# Shaping a nanobody interface against a type 11 methyltransferase

The target was a bacterial type 11 methyltransferase, possibly one domain of a larger protein. Its site comprised two helical stretches and their adjoining loops, with charged side chains alongside a few hydrophobic ones.

Target sequence: MFGNSLYKDKDKSYFDHSRKELLKYVPEKIKKVLDVGCASGNFGKMLKEFYDCEVWGVEPDTLSAGIAGTKIDHVINSFFGPDIKIHSVNKFDCIFFNDVLEHLPHPEEALKLASNYLETNGCIVASIPNIRYYPVILSLLRYKDFKYSDAGVMDKTHLRFFTKKSIIRLFEDCNFKVETIEGINKHTYKYLEIANLLSFNNLEDMRYPQFAVVATKI

Starting nanobody: DVQLVESGGGLVQAGGSLGLSCAASGTLYRNNLMGWYRQAPGKQREMVATSSRNGYIDYADSAKGRFTISRDNAKNTVYLQMNSLKPEDTAVYYCNYESVRPGEPLADYWGQGTQVTVSS

Predicted structure:
């Protein structure tokens, strides 16, 4: 039941596929950006629609990388790791980790690598699932169950699970200053709204399936 | 606020041409996307063509080769030249303006629409 609800919410939103809600966190004047885990290039294409920018992508899936090559300026068909084929002269105003860090056994290594490719005053923008999201917590508390699915916060391909606090810690431990961290894609649940009110908003974070993060290098 | 004023619709014979224009005014932002969408009776609104401020252009497959979008940034006006019109192009055509600025959600504005009718 809860798995269907989470999946259904994703299917209802055209913007979830393009991630237009993340544009709020993009700097106004970007010229060169890197999209780690660019998939078929839809986010990068959207960036080109709104900004005058050069878009690079990294994508390990060969088919998706090929499709992305028809949409963005440069695509590297590989994992984002120490052997990445990006010449060190290339620096980026913004590096995106949209729904990527949770799939990595060592997200800190990806962040440290990314710091080598940031321009002076460049930033990282990331979207990261929230393990405290109400349906997940409700499943644990009411049904004593932790059910993986094909999508959402409990996606079976996720290797790391985060709270707002642990996201901040991850970035700070990698020598980033977190400039912004906000819940995104808010959902309303009757009993959560009542419990949140009665707790003086101590459960506000549970409304959000994801956090958006903007971080700069220290 | 953004105001959008469309013009140029009407009735045309199959194989004919029409030009649409849309002028934007009000609080405009540098990072914006303007475009044309259409909605035929009983169908969902669909993208026809979009143009960014810096010249990035996208067309729906149904428009490629027949329609040309252009943009005058000084007048904040977008144009759609429609050639080789077919009866299936009959729809209300809407101007769209989207803009982004740091710290704010995407702003999204629509015109009132202009009717295009293509007779067989």
């Amino acid at each position: 039941m809860f798995g269907n609800s989470l999946y259904k919410d994703k299917d209802k939103s055209y913007f979830d596929h393009s991630r237009k809600e993340l544009l709020k966190y993009v700097p106004e004047k970007i010229k060169k950006v890197l999209d780690v885990g660019c998939a078929s290039g839809n986010f990068g294409k959207m960036l080109k629609e709104f900004y005058d920018c050069e878009v690079w992508g990294v994508e390990p899936d060969t088919l998706s990388a090929g499709i992305a090559g028809t949409k963005i300026d440069h695509v590297i068909n590989s994992f984002f790791g120490p052997d990445i084929k990006i010449h060190s002269v290339n620096k980026f105003d913004c590096i995106f980790f949209n729904d990527v860090l949770e799939h990595l056994p060592h997200p800190e290594e990806a962040l440290k690598l990314a710091s080598n490719y940031l321009e002076t005053n460049g930033c990282i923008v990331a979207s990261i699932p929230n393990i405290r999201y109400y349906p997940v917590i409700l499943s644990l508390l009411r049904y004593k169950d932790f059910k993986y699915s094909d999508a959402g916060v409990m996606d079976k391909t996720h290797l790391r699970f985060f709270t707002k606090k642990s996201i901040i810690r991850l970035f700070e431990d990698c020598n980033f200053k977190v400039e912004t961290i906000e819940g995104i894609n808010k959902h309303t649940y009757k009993y959560l709204e009542i419990a949140n009110l009665l707790s003086f908003n101590n459960l506000e974070d549970m409304r959000y399936p994801q956090f958006a993060v903007v971080a700069t290098k220290i | 606020d953004v105001q959008l004023v469309e013009s140029g619709g009407g009735l045309v014979q199959a194989g004919g041409s029409l030009g649409l224009s849309c002028a934007a005014s009000g609080t405009l932002y540098r990072n914006n996307l303007m475009g044309w969408y259409r909605q035929a009776p009983g169908k969902q609104r669909e993208m026809v063509a979009t143009s960014s401020r810096n010249g990035y252009i996208d067309y729906a497959d149904s428009a490629k080769g027949r329609f040309t979008i252009s943009r005058d940034n000084a007048k904040n006006t977008v144009y759609l030249q429609m050639n080789s019109l077919k009866p299936e192009d009959t729809a209300v055509y809407y101007c769209n303006y989207e803009s982004v600025r740091p710290g704010e959600p995407l702003a999204d504005y629509w015109g009132q629409g202009t009717q295009v009718t293509v007779s067989s």

Numbering ran sequentially along each chain, without an antibody scheme. The target's helices contributed K20, L23, K24, K45, K48, E49, F50 and Y51, and its loops E28 and D52. All structures and rankings were computed, and none was measured. Each trial altered the best design so far, the incumbent, and all edits were to the nanobody.

## 1. Positions 56, 102 and 105

Y56G/P102M/P105I ranked far lower than the starting design. Nanobody Y56, in CDR2, had rested against target K48 and E49, while in CDR3, P102 met target E28 and P105 grazed K24. The variant could not be placed reliably. Adding a glycine and removing two prolines may have loosened both loops.

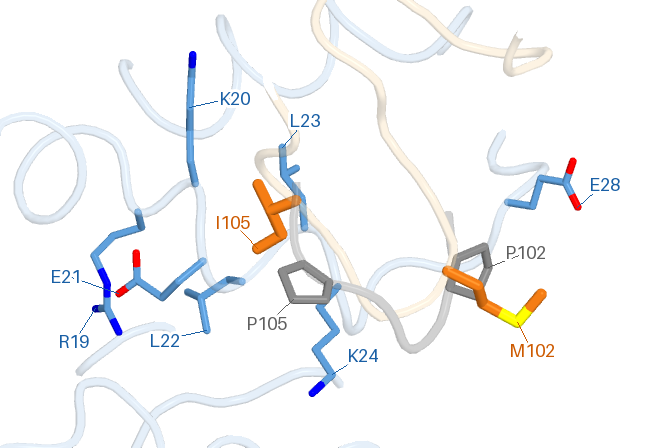
P102M/P105I overlaid on the earlier pose, with old side chains gray, new ones orange and target residues, including K24 and E28, blue. Here and below, any dashes link polar atoms that lie close in one sampled model; the discussion ignores those that don't recur across predictions.

## 2. Positions 52 and 54

S52Y/N54I also ranked far lower. These small polar CDR2 residues had touched target E49 and D52, respectively, and their replacement left no dependable binding mode. Larger, greasier side chains plausibly fitted poorly beside those carboxylates.

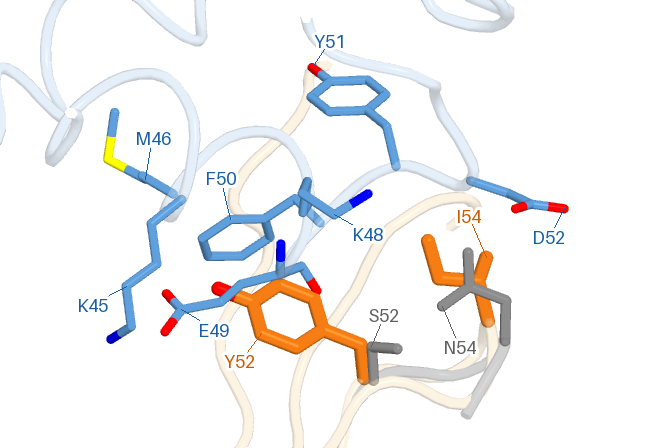
S52Y/N54I overlaid on the earlier pose, near target E49 and D52.

## 3. Position 105

P105I alone ranked far below the incumbent. The proline had only brushed target K24, yet isoleucine left the nanobody's placement uncertain. So slight a contact did not explain the drop, which may instead have reflected a change in CDR3 shape.

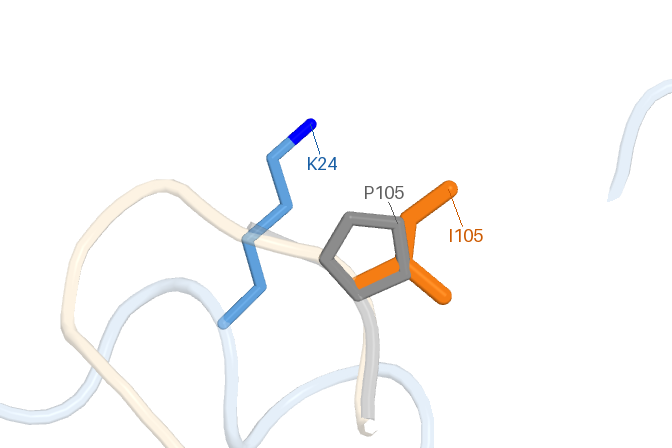
P105I beside target K24.

## 4. Position 56

Y56V ranked about level and was not kept. Valine lay against target K48 and E49 as tyrosine had, although nanobody V100 lost contact with target Y51. The aromatic ring thus seemed dispensable for covering the aliphatic stems of these charged residues.

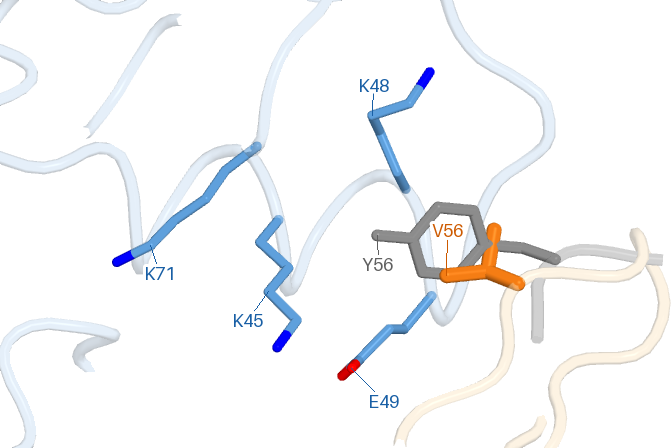
Y56V with target K45, K48, E49 and K71.

## 5. Positions 52, 102 and 104

With S52V/P102G/E104L, the design ranked far lower. Nanobody S52 had contacted target E49, P102 had met E28, and E104 had skimmed K24. No trustworthy complex emerged, so crowding in CDR2 could not be distinguished from added flexibility or lost charge in CDR3.

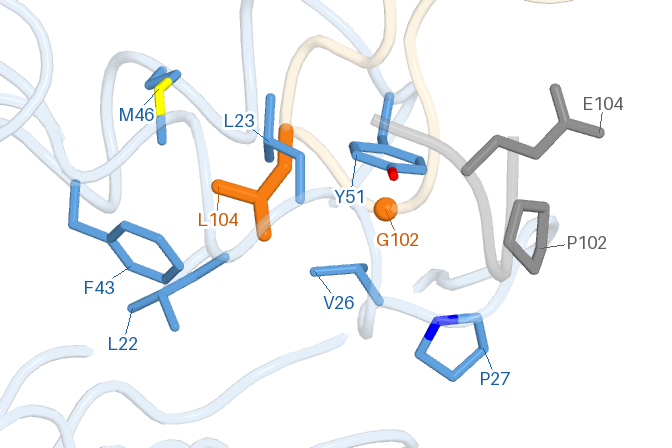
P102G/E104L overlaid on the earlier pose, with target residues including L23, P27 and Y51.

## 6. Position 31

N31R ranked higher and became the incumbent. In CDR1, asparagine had hydrogen-bonded to the backbone of target E28 and leaned on Y51. Arginine kept both contacts and also reached target F50, its long side chain being suited to lying along aromatic rings while donating hydrogen bonds.

The pose shifted as well. Nanobody R30 gained a salt bridge to target E28, and nanobody S52 and N54 gained hydrogen bonds to the target backbone at E49 and K48, respectively. Nanobody N54 and V100 drew away from target D52 and Y51. The benefit probably came partly from this reseating.

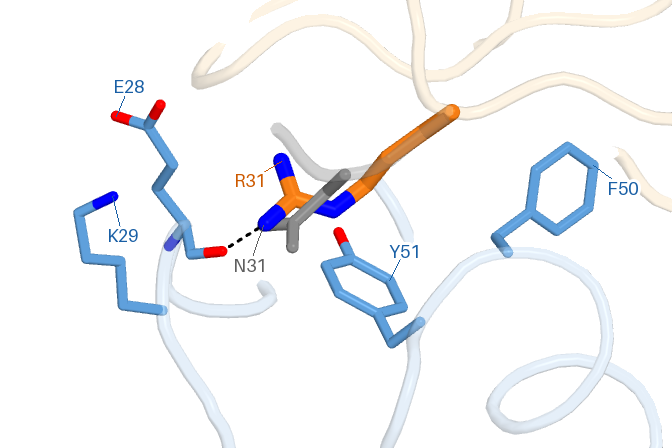
N31R with target E28, K29, F50 and Y51.

## 7. Positions 52 and 56

S52T/Y56A ranked far lower than the new incumbent. Both nanobody residues had touched target E49, with S52 also bonding to its backbone, and the variant had no reliable placement. Threonine retains a hydroxyl, so its extra methyl may have crowded the site, or alanine may have covered too little of E49.

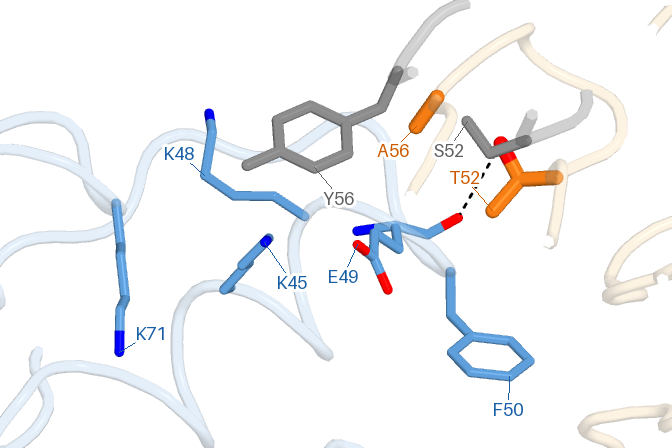
S52T/Y56A near target K48, E49 and F50.

## 8. Positions 30, 52 and 105

The ranking fell far lower with R30Y/S52P/P105A. Tyrosine at CDR1 position 30 gave up the salt bridge to target E28 and found no lasting partner. Proline at 52 still touched target E49 but, lacking a donor, could not bond to its backbone. Nanobody N54 also lost its bond to target K48, and Y56 its contact with E49, while A105 grazed K24 as proline had. The lost polar contacts offered the likeliest explanation.

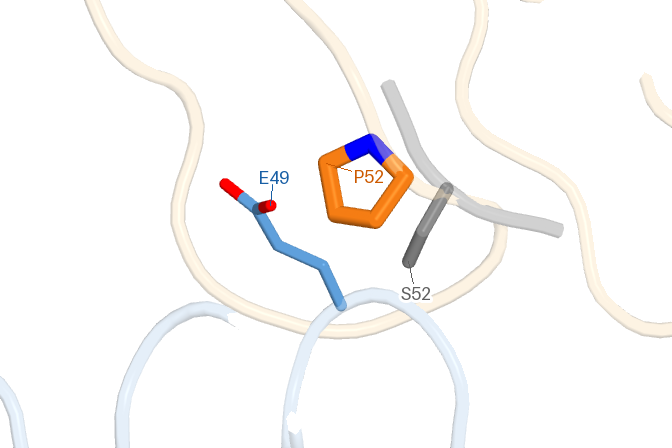
S52P beside target E49.

## 9. Positions 52 and 102

S52Y/P102K ranked far lower. It removed the serine bonded to the backbone of target E49 and the proline resting on E28. Although lysine might in principle pair with that glutamate, no convincing arrangement was predicted.

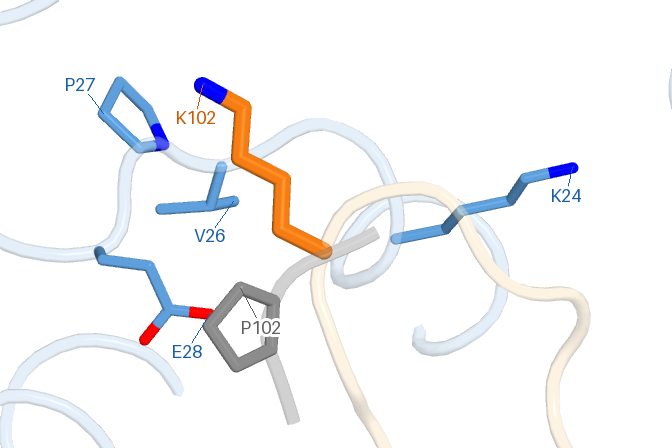
P102K with target K24, V26, P27 and E28.

## 10. Positions 33, 52 and 104

L33A/S52Y/E104D likewise ranked far lower. Nanobody L33, in CDR1, had covered target E49 and F50, S52 had bonded to the E49 backbone, and E104 had just reached K24. The variant's position was unresolved. Alanine may have uncovered the hydrophobic surface while tyrosine crowded its edge.

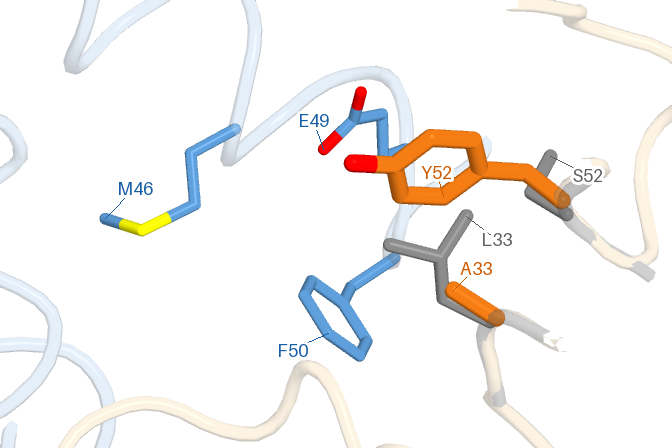
L33A/S52Y overlaid on the earlier pose, with target M46, E49 and F50.

## 11. Positions 33, 105 and 108

L33I/P105A/D108E ranked higher, and all three edits were carried forward. Isoleucine kept leucine's contacts with target E49 and F50, alanine still brushed K24, and CDR3 position 108 had no stable contact before or after. Nanobody D58 lost its packing against target K45 but retained their salt bridge. The contacts did not explain the gain, although the result showed that position 105 could accept a small replacement.

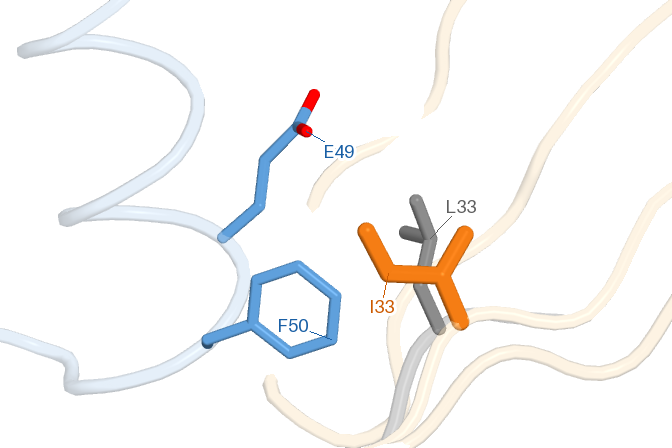
L33I against target E49 and F50.

## 12. Positions 29 and 58

Y29G/D58N ranked higher again and replaced the incumbent. Glycine in CDR1 forfeited the tyrosine's hydrogen bond to target E28, and nanobody R30 lost its salt bridge to the same residue. In CDR2, aspartate's salt bridge to target K45 gave way to asparagine's hydrogen bonds with both K45 and E49.

A neutral amide can accept from lysine and donate to glutamate, whereas the aspartate had sat near E49's like charge in the starting design. Relief of that repulsion was a plausible cause, but neither edit was tested alone.

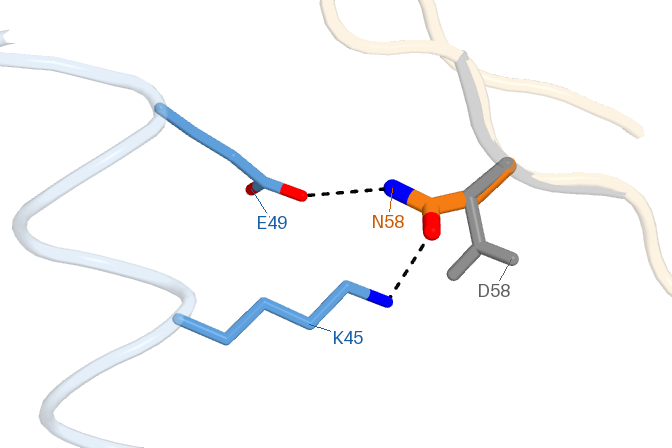
D58N with target K45 and E49, the old nanobody overlaid on the new pose.

## 13. Positions 29 and 106

G29P/L106G ranked far lower. Nanobody L106, in CDR3, had lain against target K20 and F50, and glycine kept neither contact. Position 29 made no lasting contact in either form. Lost hydrophobic packing was the visible change, though proline might also have strained CDR1.

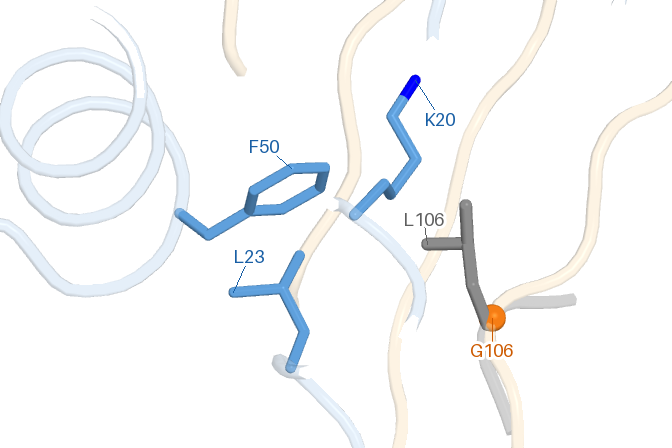
L106G with target K20, L23 and F50.

## 14. Positions 98, 104 and 106

E98L/E104Q/L106G ranked about equal to the incumbent, which was retained. At CDR3 position 98, leucine traded a salt bridge with target K20 for packing against Y14, F15 and F50. Nanobody G106 lost leucine's contacts but formed a main-chain hydrogen bond with target K20, and Q104 skimmed L23 and K24.

The nanobody shifted, bringing its I33 to target Y14 and its framework Y37 to target S13 and the Y14 backbone, while its N54 lost the bond to K48. The new contacts may have offset the missing leucine at 106.

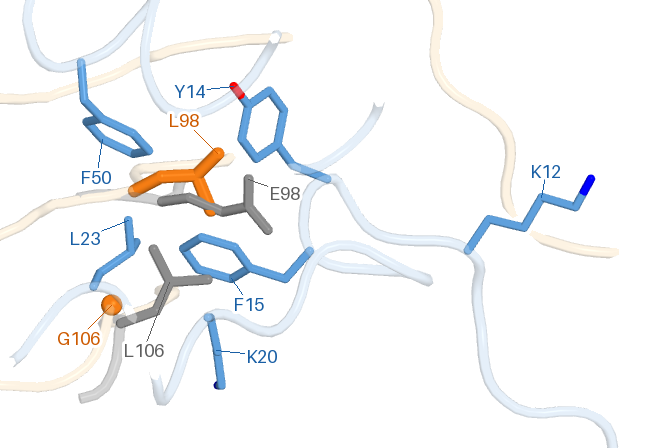
E98L/L106G near target Y14, F15, K20 and F50.

## 15. Positions 29, 104 and 106

G29P/E104Q/L106G ranked far lower. Glycine again abandoned target K20 and F50, proline found no steady partner, and glutamine merely brushed K24, as glutamate had. Nanobody R31 gained a hydrogen bond to the backbone of target F50, evidently too little to compensate. Because this variant both carried G29P and lacked E98L, either difference could have separated it from the previous trial.

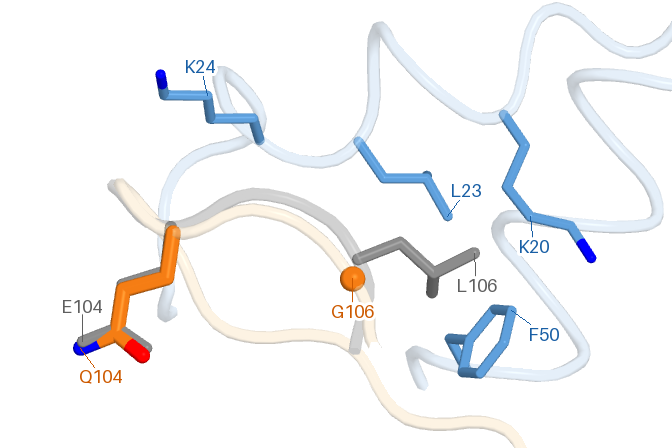
E104Q/L106G with target K20, L23, K24 and F50.

## The final design and the target's preferences

The best design came from trial 12. It carried Y29G/N31R/L33I/D58N/P105A/D108E, ranked far higher than the start and had a confidently predicted interface.

Final nanobody: DVQLVESGGGLVQAGGSLGLSCAASGTLGRRNIMGWYRQAPGKQREMVATSSRNGYINYADSAKGRFTISRDNAKNTVYLQMNSLKPEDTAVYYCNYESVRPGEALAEYWGQGTQVTVSS

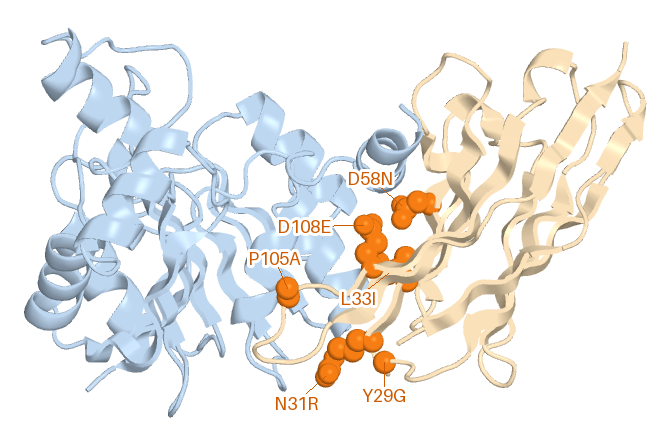
The final complex, with the target pale blue, the nanobody pale orange and side chains differing from the start as orange spheres.

The predictions favored hydrophobic cover around target F50, supplied by nanobody I33, V100 and L106. They also favored arginine at 31, the only improvement isolated as a single edit, which in the final complex spanned target F50 and Y51 and held E28 by a backbone hydrogen bond and a salt bridge. Nanobody P102 also rested on target E28, while E98 paired with K20, although a variant with leucine at 98 ranked similarly in a shifted pose.

Along target K45, K48 and E49, the predictions favored compact polar side chains: serine at 52, asparagine at 54 for backbone hydrogen bonds, and a neutral amide at 58 between opposite charges. Position 56 accepted tyrosine or valine.

The changes to avoid, on these predictions, were isoleucine at 105, proline at 29 combined with glycine at 106, and replacement of S52. Every variant lacking that serine ranked far lower, though each carried other edits too.